Target, a YlxR family protein from a Tissierellia bacterium: MKTRKTPLRKCVGCGEHKDKRELIRVVRSKEGQISIDPTGKLNGRGAYLCNTIACLDKAIKEKSLQRSFKSMINQETIDELRRNMEK

Starting binder, a 123-residue nanobody (VHH): QVQLVESGGGLVQAGGSLRLSCAASGATSSVRAFTWFRQAPGKEREFVAAVIWKTGSTTYLPSVKGRFTISRDNAKNTVYLQMSSLKPEDTAVYYCGGSKSLNVGDEEDADYWGQGTQVTVSS

Co-folded model of the target and the binder:
Amino acid sequence: MKTRKTPLRKCVGCGEHKDKRELIRVVRSKEGQISIDPTGKLNGRGAYLCNTIACLDKAIKEKSLQRSFKSMINQETIDELRRNMEK
Amino acid sequence: QVQLVESGGGLVQAGGSLRLSCAASGATSSVRAFTWFRQAPGKEREFVAAVIWKTGSTTYLPSVKGRFTISRDNAKNTVYLQMSSLKPEDTAVYYCGGSKSLNVGDEEDADYWGQGTQVTVSS
């Protein structure tokens, strides 16, 4: 008996599959703008992360976030994403 | 359980402003995101804005971005929606939602709802 479905998504930082409710979506728009997307509905290339600086930093260092976006990520954008993550 | 109580709705002329409040009480430590949704007569409930509680990160429905601001007061466990440049199409019952999820774009994502507060924008 199901009252709610919560599909799994992979954190591109730590690589673990987690309930989507535990992750935050980051999106790269067609115009190249990268932002946090709590709705899951913004158009663009999306990736999921644990909402922690550790997973963000790992995803950037190992290029998994850049691969998801098929794009480089400038330092300004990295700094903005870090400000929006939990320690 | 968490209780959410909205206030601040009313009648306002187009171009005007209102500030809605959503006071949260109870076991609020489990709430990761607060949202505002709205429902016009005969329409489905529509996402308006969200704030991630621990980080302050916000997002908005595109048609309200730049006119509405969601904010939080951690000490009071209260979320606000400052609405400016109001239009008749903003007329709706506005609902505060609270969610244990970091993904909050659908009404099913909220675990708690307030009673709603009516906003009416006259032309």

The site combined basic residues around target Lys20 and Arg21, a loop from Pro38 to Leu42, and the C-terminal stretch from Arg83 to Glu86. The binder's CDR3 ran along the first two, and its CDR2 reached from target Pro38 to the C-terminal stretch. In CDR1, Arg32 paired with target Glu22, while framework Phe47 rested on target Thr39. Numbering is sequential along each chain and follows no antibody scheme.

All structures and effects on binding described here came from computation, not measurement. Each step made substitutions in the parent, the best binder up to that point, and was compared with it.

Lys54→Glu, the first step, greatly reduced predicted binding. This CDR2 lysine had lain against target Glu86, and the variant could not be placed reliably. Putting one carboxylate beside another may have caused repulsion.

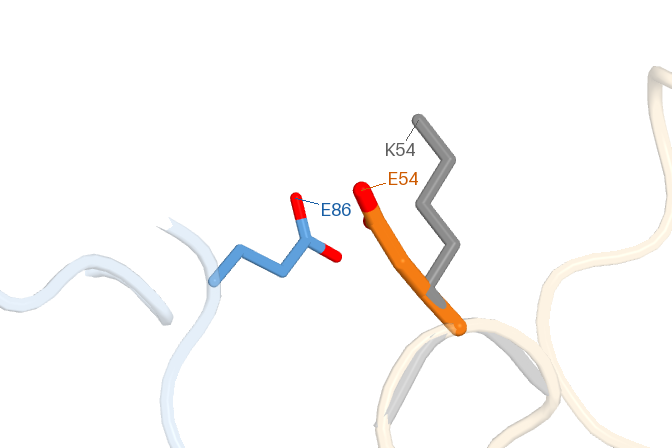
Lys54→Glu near target Glu86, with the variant laid onto the parent's pose; in the close-ups, old side chains are gray, new ones orange and target residues blue. Dashes in these pictures mark polar contacts in a single prediction; the text counts only contacts that most of the models share.

Thr59→Phe improved predicted binding and became the parent. The CDR2 threonine had touched only target Pro38, whereas the ring also covered Thr39 and Leu42, plausibly burying more nonpolar surface. The pose shifted too: binder Arg32 exchanged target Glu22 for Glu86, Lys54 left Glu86 to hydrogen-bond with the target's Arg83 backbone, and Val104 gained contact with target Thr39.

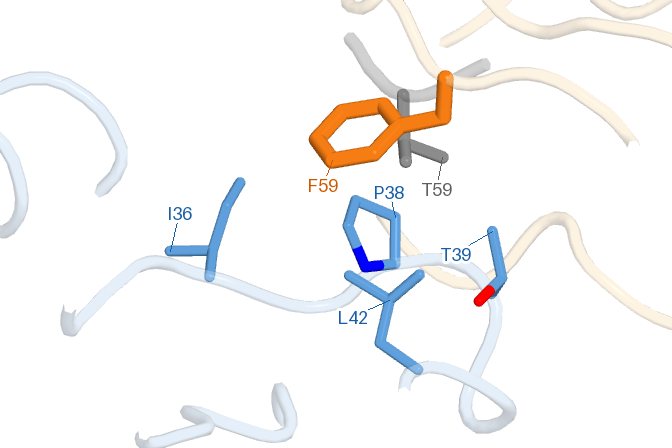
Thr59→Phe with target Ile36, Pro38, Thr39 and Leu42.

Gly105→Ser + Asp109→Asn, both in CDR3, was far inferior by the score, and gave no dependable model of the complex. Gly105 had made a backbone hydrogen bond to target Lys41, and Asp109 a salt bridge with target Lys20. Either crowding at the glycine or the loss of charge could have been responsible.

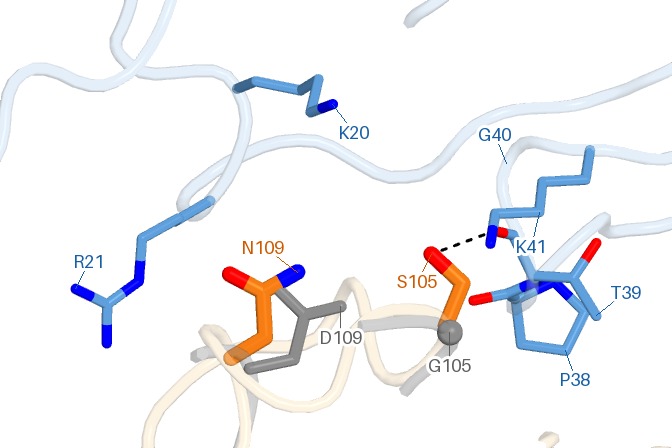
Gly105→Ser + Asp109→Asn with target Lys20, Arg21 and Pro38 to Lys41.

With Asn103→Phe + Gly105→Arg, predicted affinity decreased sharply and the binding mode became uncertain. Binder Asn103 had hydrogen-bonded to the backbone of target Lys20 and Leu23, which a phenyl ring cannot do. Arginine also added bulk and positive charge near target Lys41, so either substitution was suspect.

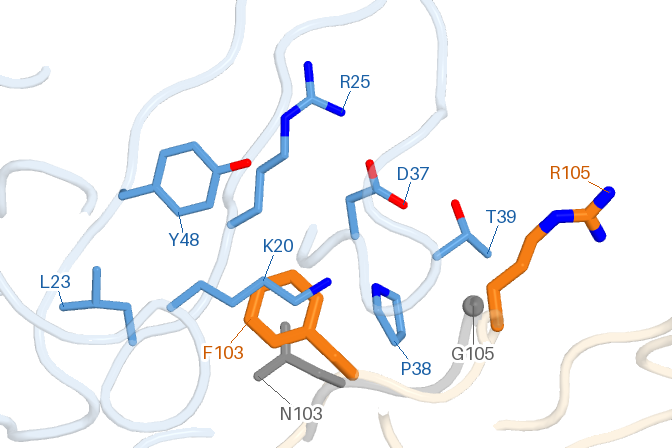
Asn103→Phe + Gly105→Arg with target Lys20, Leu23, Arg25, Asp37, Pro38, Thr39 and Tyr48.

Ser101→Thr in CDR3 increased predicted affinity and was carried forward. Both residues only grazed target Arg21, so the contacts did not explain the gain. The branched side chain might have steadied the loop.

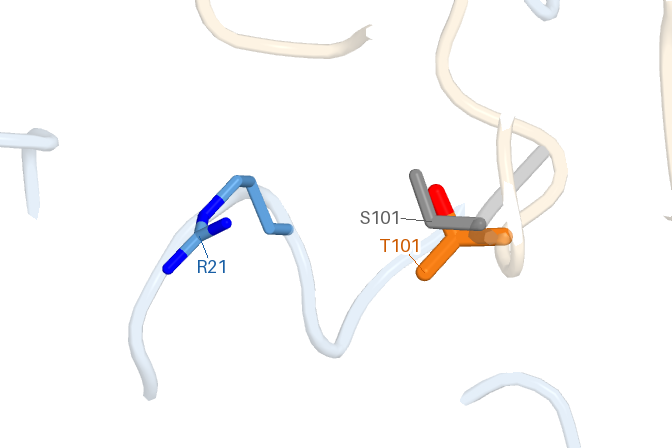
Ser101→Thr beside target Arg21.

Arg32→Gln + Phe59→Thr reduced predicted binding by a wide margin, leaving no trustworthy placement. Glutamine could not reproduce the salt bridge with target Glu86, and threonine removed the ring that had covered target Pro38, Thr39 and Leu42. The two effects could not be separated.

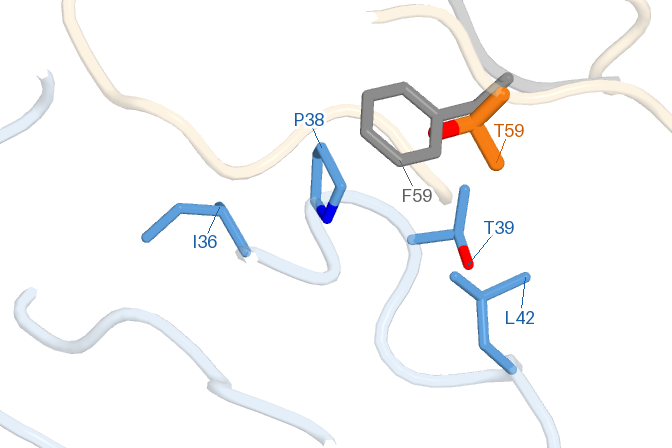
Phe59→Thr with target Ile36, Pro38, Thr39 and Leu42.

Arg32→Lys + Ser57→Leu was superior by the score, and both substitutions entered the parent. Lysine preserved the salt bridge with target Glu86. In CDR2, Ser57 had by then no lasting contact, whereas leucine reached target Ile36, and neighboring Thr55 gained contact with target Arg83 and a hydrogen bond to Asn84. The new hydrophobic contact was a plausible cause, though it was not tested alone.

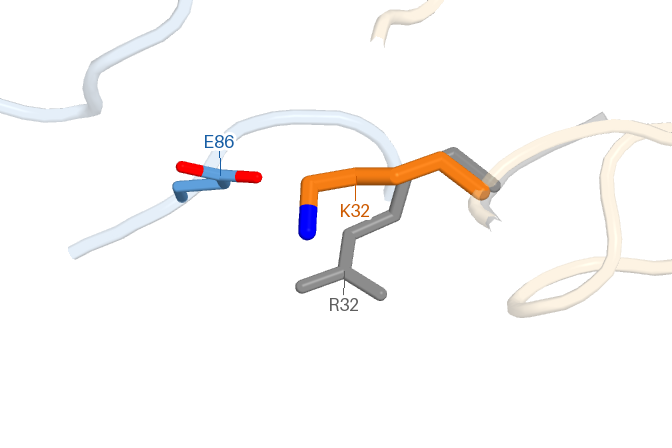
Arg32→Lys with target Glu86.

Gly105→Pro + Asp111→Ile caused a large decrease in predicted affinity, and the complex could no longer be modelled with confidence. Proline restricts the backbone and lacks an amide hydrogen, which may have disrupted the bond from binder position 105 to target Lys41. Isoleucine, meanwhile, could not replace the salt bridge from Asp111 to target Arg21.

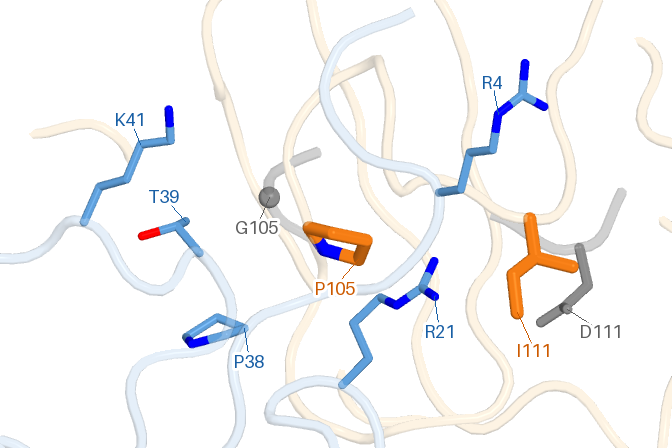
Gly105→Pro + Asp111→Ile with target Arg4, Arg21, Pro38, Thr39 and Lys41.

After Asn103→Arg + Glu108→Asp, predicted binding was much reduced. Asn103 had been bonding to the backbone of target Arg21 and Leu23. Arginine bonded to the Lys20 backbone instead, bringing its charge close to that lysine's, and binder Asp106 lost its salt bridge with the same residue. Position 108 merely gave up a marginal contact with target Arg21, making the arginine the likelier cause.

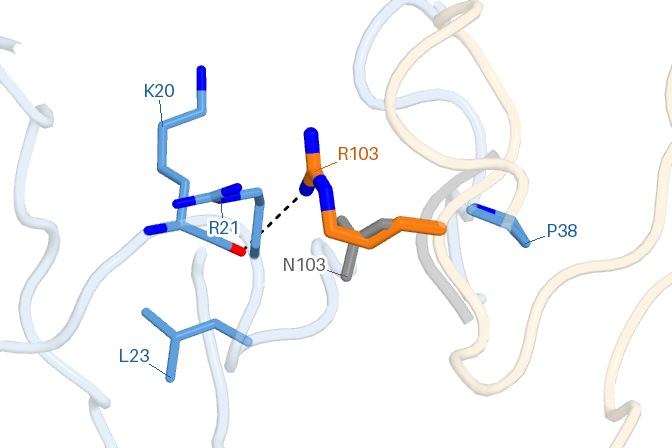
Asn103→Arg with target Lys20, Arg21, Leu23 and Pro38.

Leu57→Ser + Phe59→Thr, which restored two starting residues, proved far inferior by the score. Serine lost target Ile36, while threonine still touched Pro38, Thr39 and Leu42, presumably covering them less fully. Binder Ile52, Leu102 and Val104 also lost contact with target Pro38, Asn51 and Thr39, respectively, suggesting a generally looser fit.

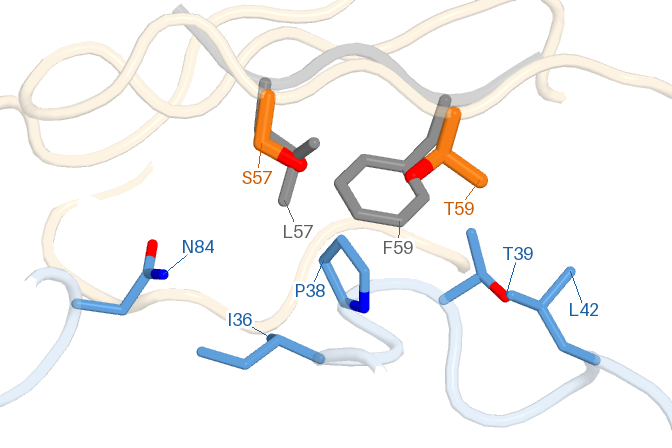
Leu57→Ser + Phe59→Thr with target Ile36, Pro38, Thr39, Leu42 and Asn84.

Ile52→Arg + Asp106→Thr strongly decreased predicted affinity, with no reliable structure to inspect. Ile52 in CDR2 had sat against target Pro38, a nonpolar surface that seemed ill suited to a long, charged side chain. Asp106 had formed salt bridges with target Lys20 and Lys41, which threonine could not maintain.

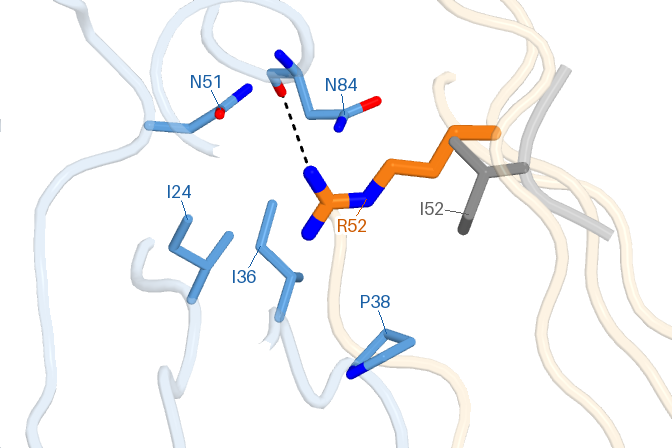
Ile52→Arg with target Ile24, Ile36, Pro38, Asn51 and Asn84.

Lys54→Glu, now made in the current parent, reduced predicted binding. The lysine had donated hydrogen bonds to the backbone of target Arg83 and Met85. Glutamate, unable to serve as a donor, found no stable partner, and binder Thr55 lost its hold on target Arg83 and Asn84. Both tests of this substitution suggested that an acid was poorly suited to the target's C-terminal stretch.

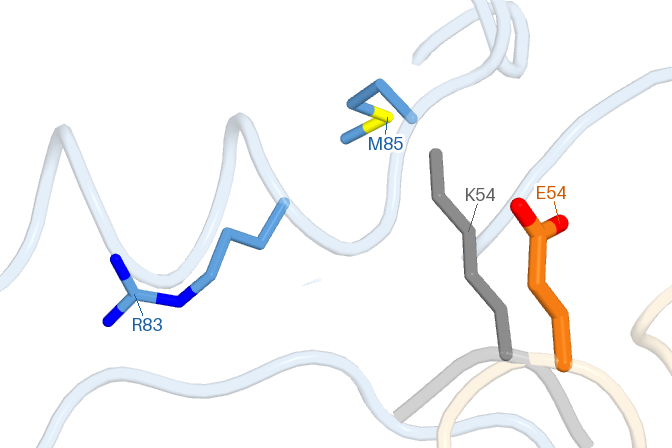
Lys54→Glu with target Arg83 and Met85.

Leu102→Trp + Asp106→Tyr improved predicted binding, and the pair was kept. Leu102 had contacted target Ile24 and Asn51, whereas the larger indole spanned Ile36, Asn51, Asn84, Met85 and Glu86. Tyr106 lay against target Lys41, giving up the aspartate's salt bridges. Binder Lys32 also lost its bridge to target Glu86, while Lys54 moved a backbone hydrogen bond from target Arg83 to Glu86, and Leu57 gained target Asn84. Broader burial apparently outweighed the lost ion pairs, although each ring's share was unknown.

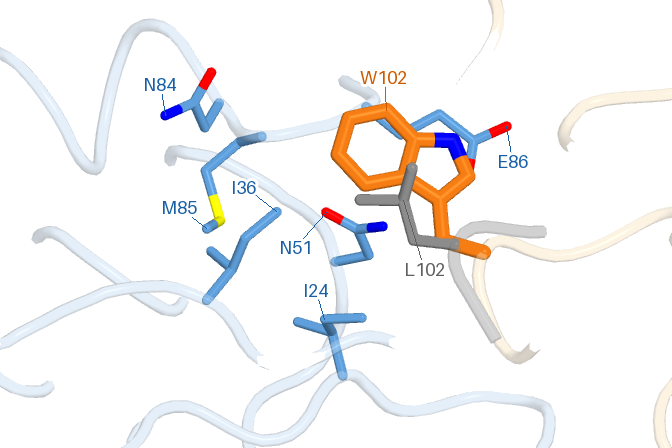
Leu102→Trp with target Ile24, Ile36, Asn51, Asn84, Met85 and Glu86.

Asn103→Ile on its own greatly reduced predicted binding and left the binder's position unresolved. Isoleucine is close to asparagine in size but has no amide to bond with the backbone of target Arg21 and Leu23. Together with the phenylalanine and arginine variants, this pointed to a need for a compact polar group.

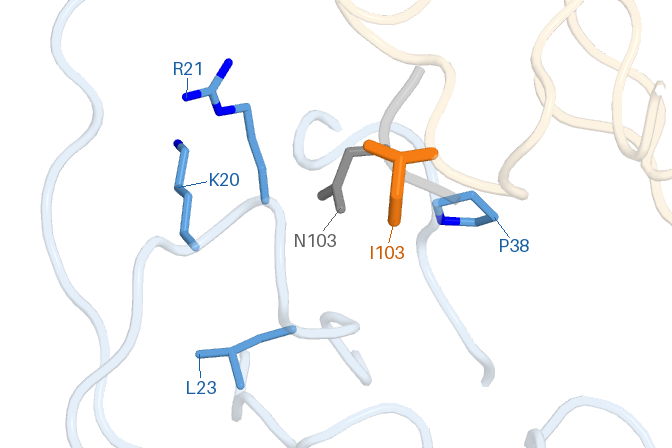
Asn103→Ile with target Lys20, Arg21, Leu23 and Pro38.

Phe59→Thr + Glu108→Asp was markedly inferior by the score. Threonine kept target Thr39 but lost Pro38, and binder Leu57 lost target Asn84. New salt bridges, from Asp108 to target Arg4 and from Lys32 to target Glu86, did not compensate. Removal of the ring was the more apparent cause, though both variants carrying Asp108 had fared badly.

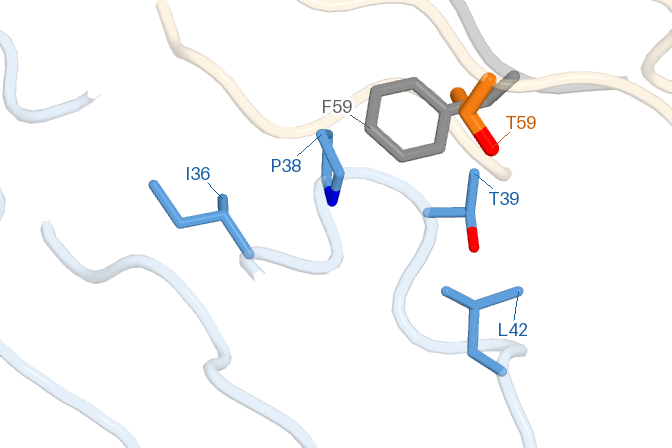
Phe59→Thr with target Ile36, Pro38, Thr39 and Leu42.

For Lys32→Ile + Phe59→Tyr, predicted affinity decreased steeply. Isoleucine lost what had been only a faint contact with target Glu86. Tyrosine covered target Pro38, Thr39 and Leu42 and added a hydrogen bond to the Ile36 backbone, but binder Leu57 lost Ile36 and Lys54 lost its backbone bonds to target Met85 and Glu86. The hydroxyl may have displaced CDR2, or the missing charge at position 32 may have mattered.

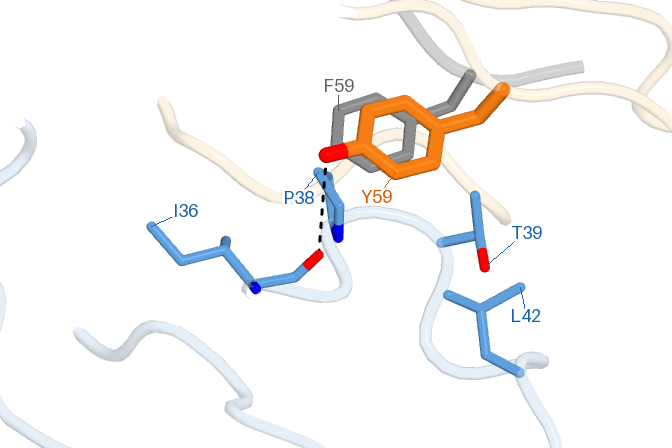
Phe59→Tyr with target Ile36, Pro38, Thr39 and Leu42.

Thr55→Trp + Leu57→Met left predicted binding substantially reduced. Thr55 had only brushed target Arg83 and Asn84. Tryptophan settled against Asn84, while methionine kept target Ile36 but lost Asn84. Binder Trp102 lost Asn84 as well, and Lys54 lost its backbone bonds, despite a new hydrogen bond from Thr101 to target Arg21. The added bulk may have pushed better-placed neighbors away.

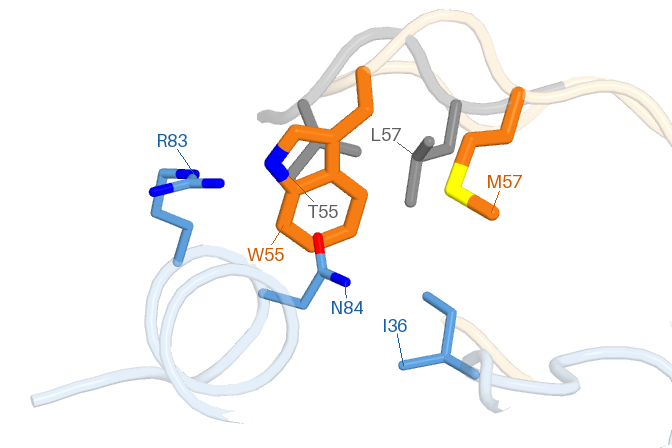
Thr55→Trp + Leu57→Met with target Ile36, Arg83 and Asn84.

Leu57→Lys + Val104→Ser was far inferior by the score and yielded no credible binding mode. Leu57 had contacted target Ile36 and Asn84. Val104 had rested on target Pro38 and Thr39, with a backbone-to-backbone hydrogen bond to Pro38. Serine could in principle keep that bond, so the loss of nonpolar contact at one or both positions was the likelier explanation.

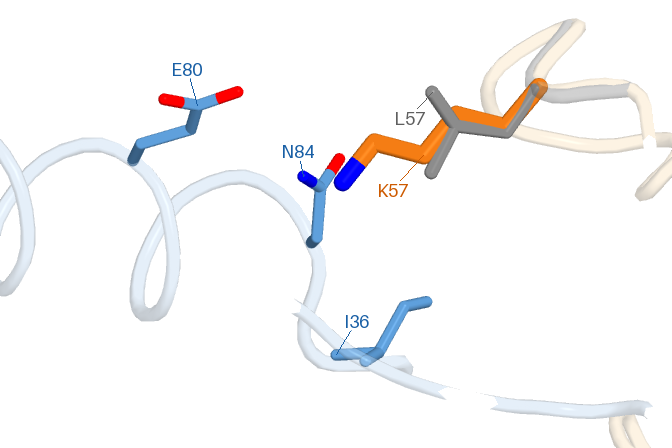
Leu57→Lys with target Ile36, Glu80 and Asn84, the variant laid onto the parent's pose.

Trp102→Gln decreased predicted affinity by a large amount. Where the indole had made broad contact, glutamine only skimmed target Ile24, Pro38, Asn51, Asn84 and Glu86. Binder Lys54 lost its bond to target Glu86, and Leu57 lost target Asn84. This single substitution supported a real contribution from the ring, probably both filling space and supporting the CDR2 contacts.

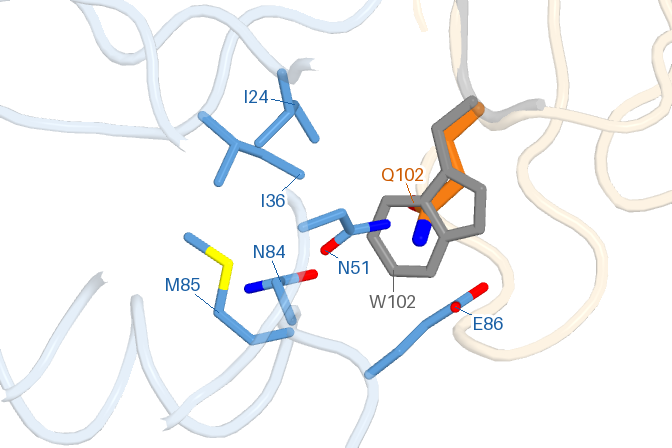
Trp102→Gln with target Ile24, Ile36, Asn51, Asn84, Met85 and Glu86.

The best design overall carried Arg32→Lys + Ser57→Leu + Thr59→Phe + Ser101→Thr + Leu102→Trp + Asp106→Tyr. It was far superior to the start by the score, and its interface was modelled with confidence.

Final binder: QVQLVESGGGLVQAGGSLRLSCAASGATSSVKAFTWFRQAPGKEREFVAAVIWKTGLTFYLPSVKGRFTISRDNAKNTVYLQMSSLKPEDTAVYYCGGSKTWNVGYEEDADYWGQGTQVTVSS

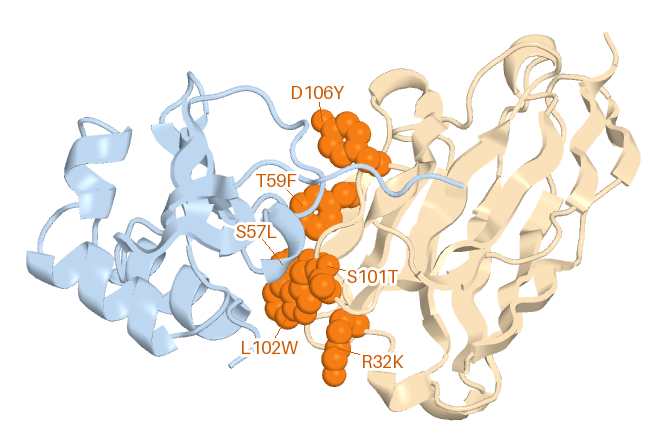
The final complex, with the target pale blue, the binder pale orange and side chains that differ from the start shown as orange spheres.

The predictions favored generous hydrophobic coverage of two target patches. Binder Phe59, Ile52, Val104 and Phe47 gathered around target Pro38 and Thr39, while Trp102 and Leu57 covered target Ile36 and Asn84, with the indole extending to Asn51, Met85 and Glu86. The clearest single-substitution evidence was for phenylalanine over threonine at 59 and tryptophan over glutamine at 102.

They also favored well-placed hydrogen bonds to the target's backbone, from Asn103 to Arg21 and Leu23 and from Lys54 to Met85 and Glu86. Threonine was preferred to serine at 101, for no evident reason. Along the target's basic edge, the best model kept binder Gly105 and Tyr106 at Lys41, and Asp109 and Asp111 at Arg21, although these were only ever changed in pairs.

The substitutions most clearly disfavored were an acid at 54, a nonpolar residue at 103 and a smaller polar one at 102. Paired substitutions also argued, less firmly, against replacing Gly105, adding positive charge at 52, 57 or 103, removing it at 32, and placing a bulky ring at 55. New salt bridges or hydrogen bonds did not improve predicted binding when they came at the expense of the central packing.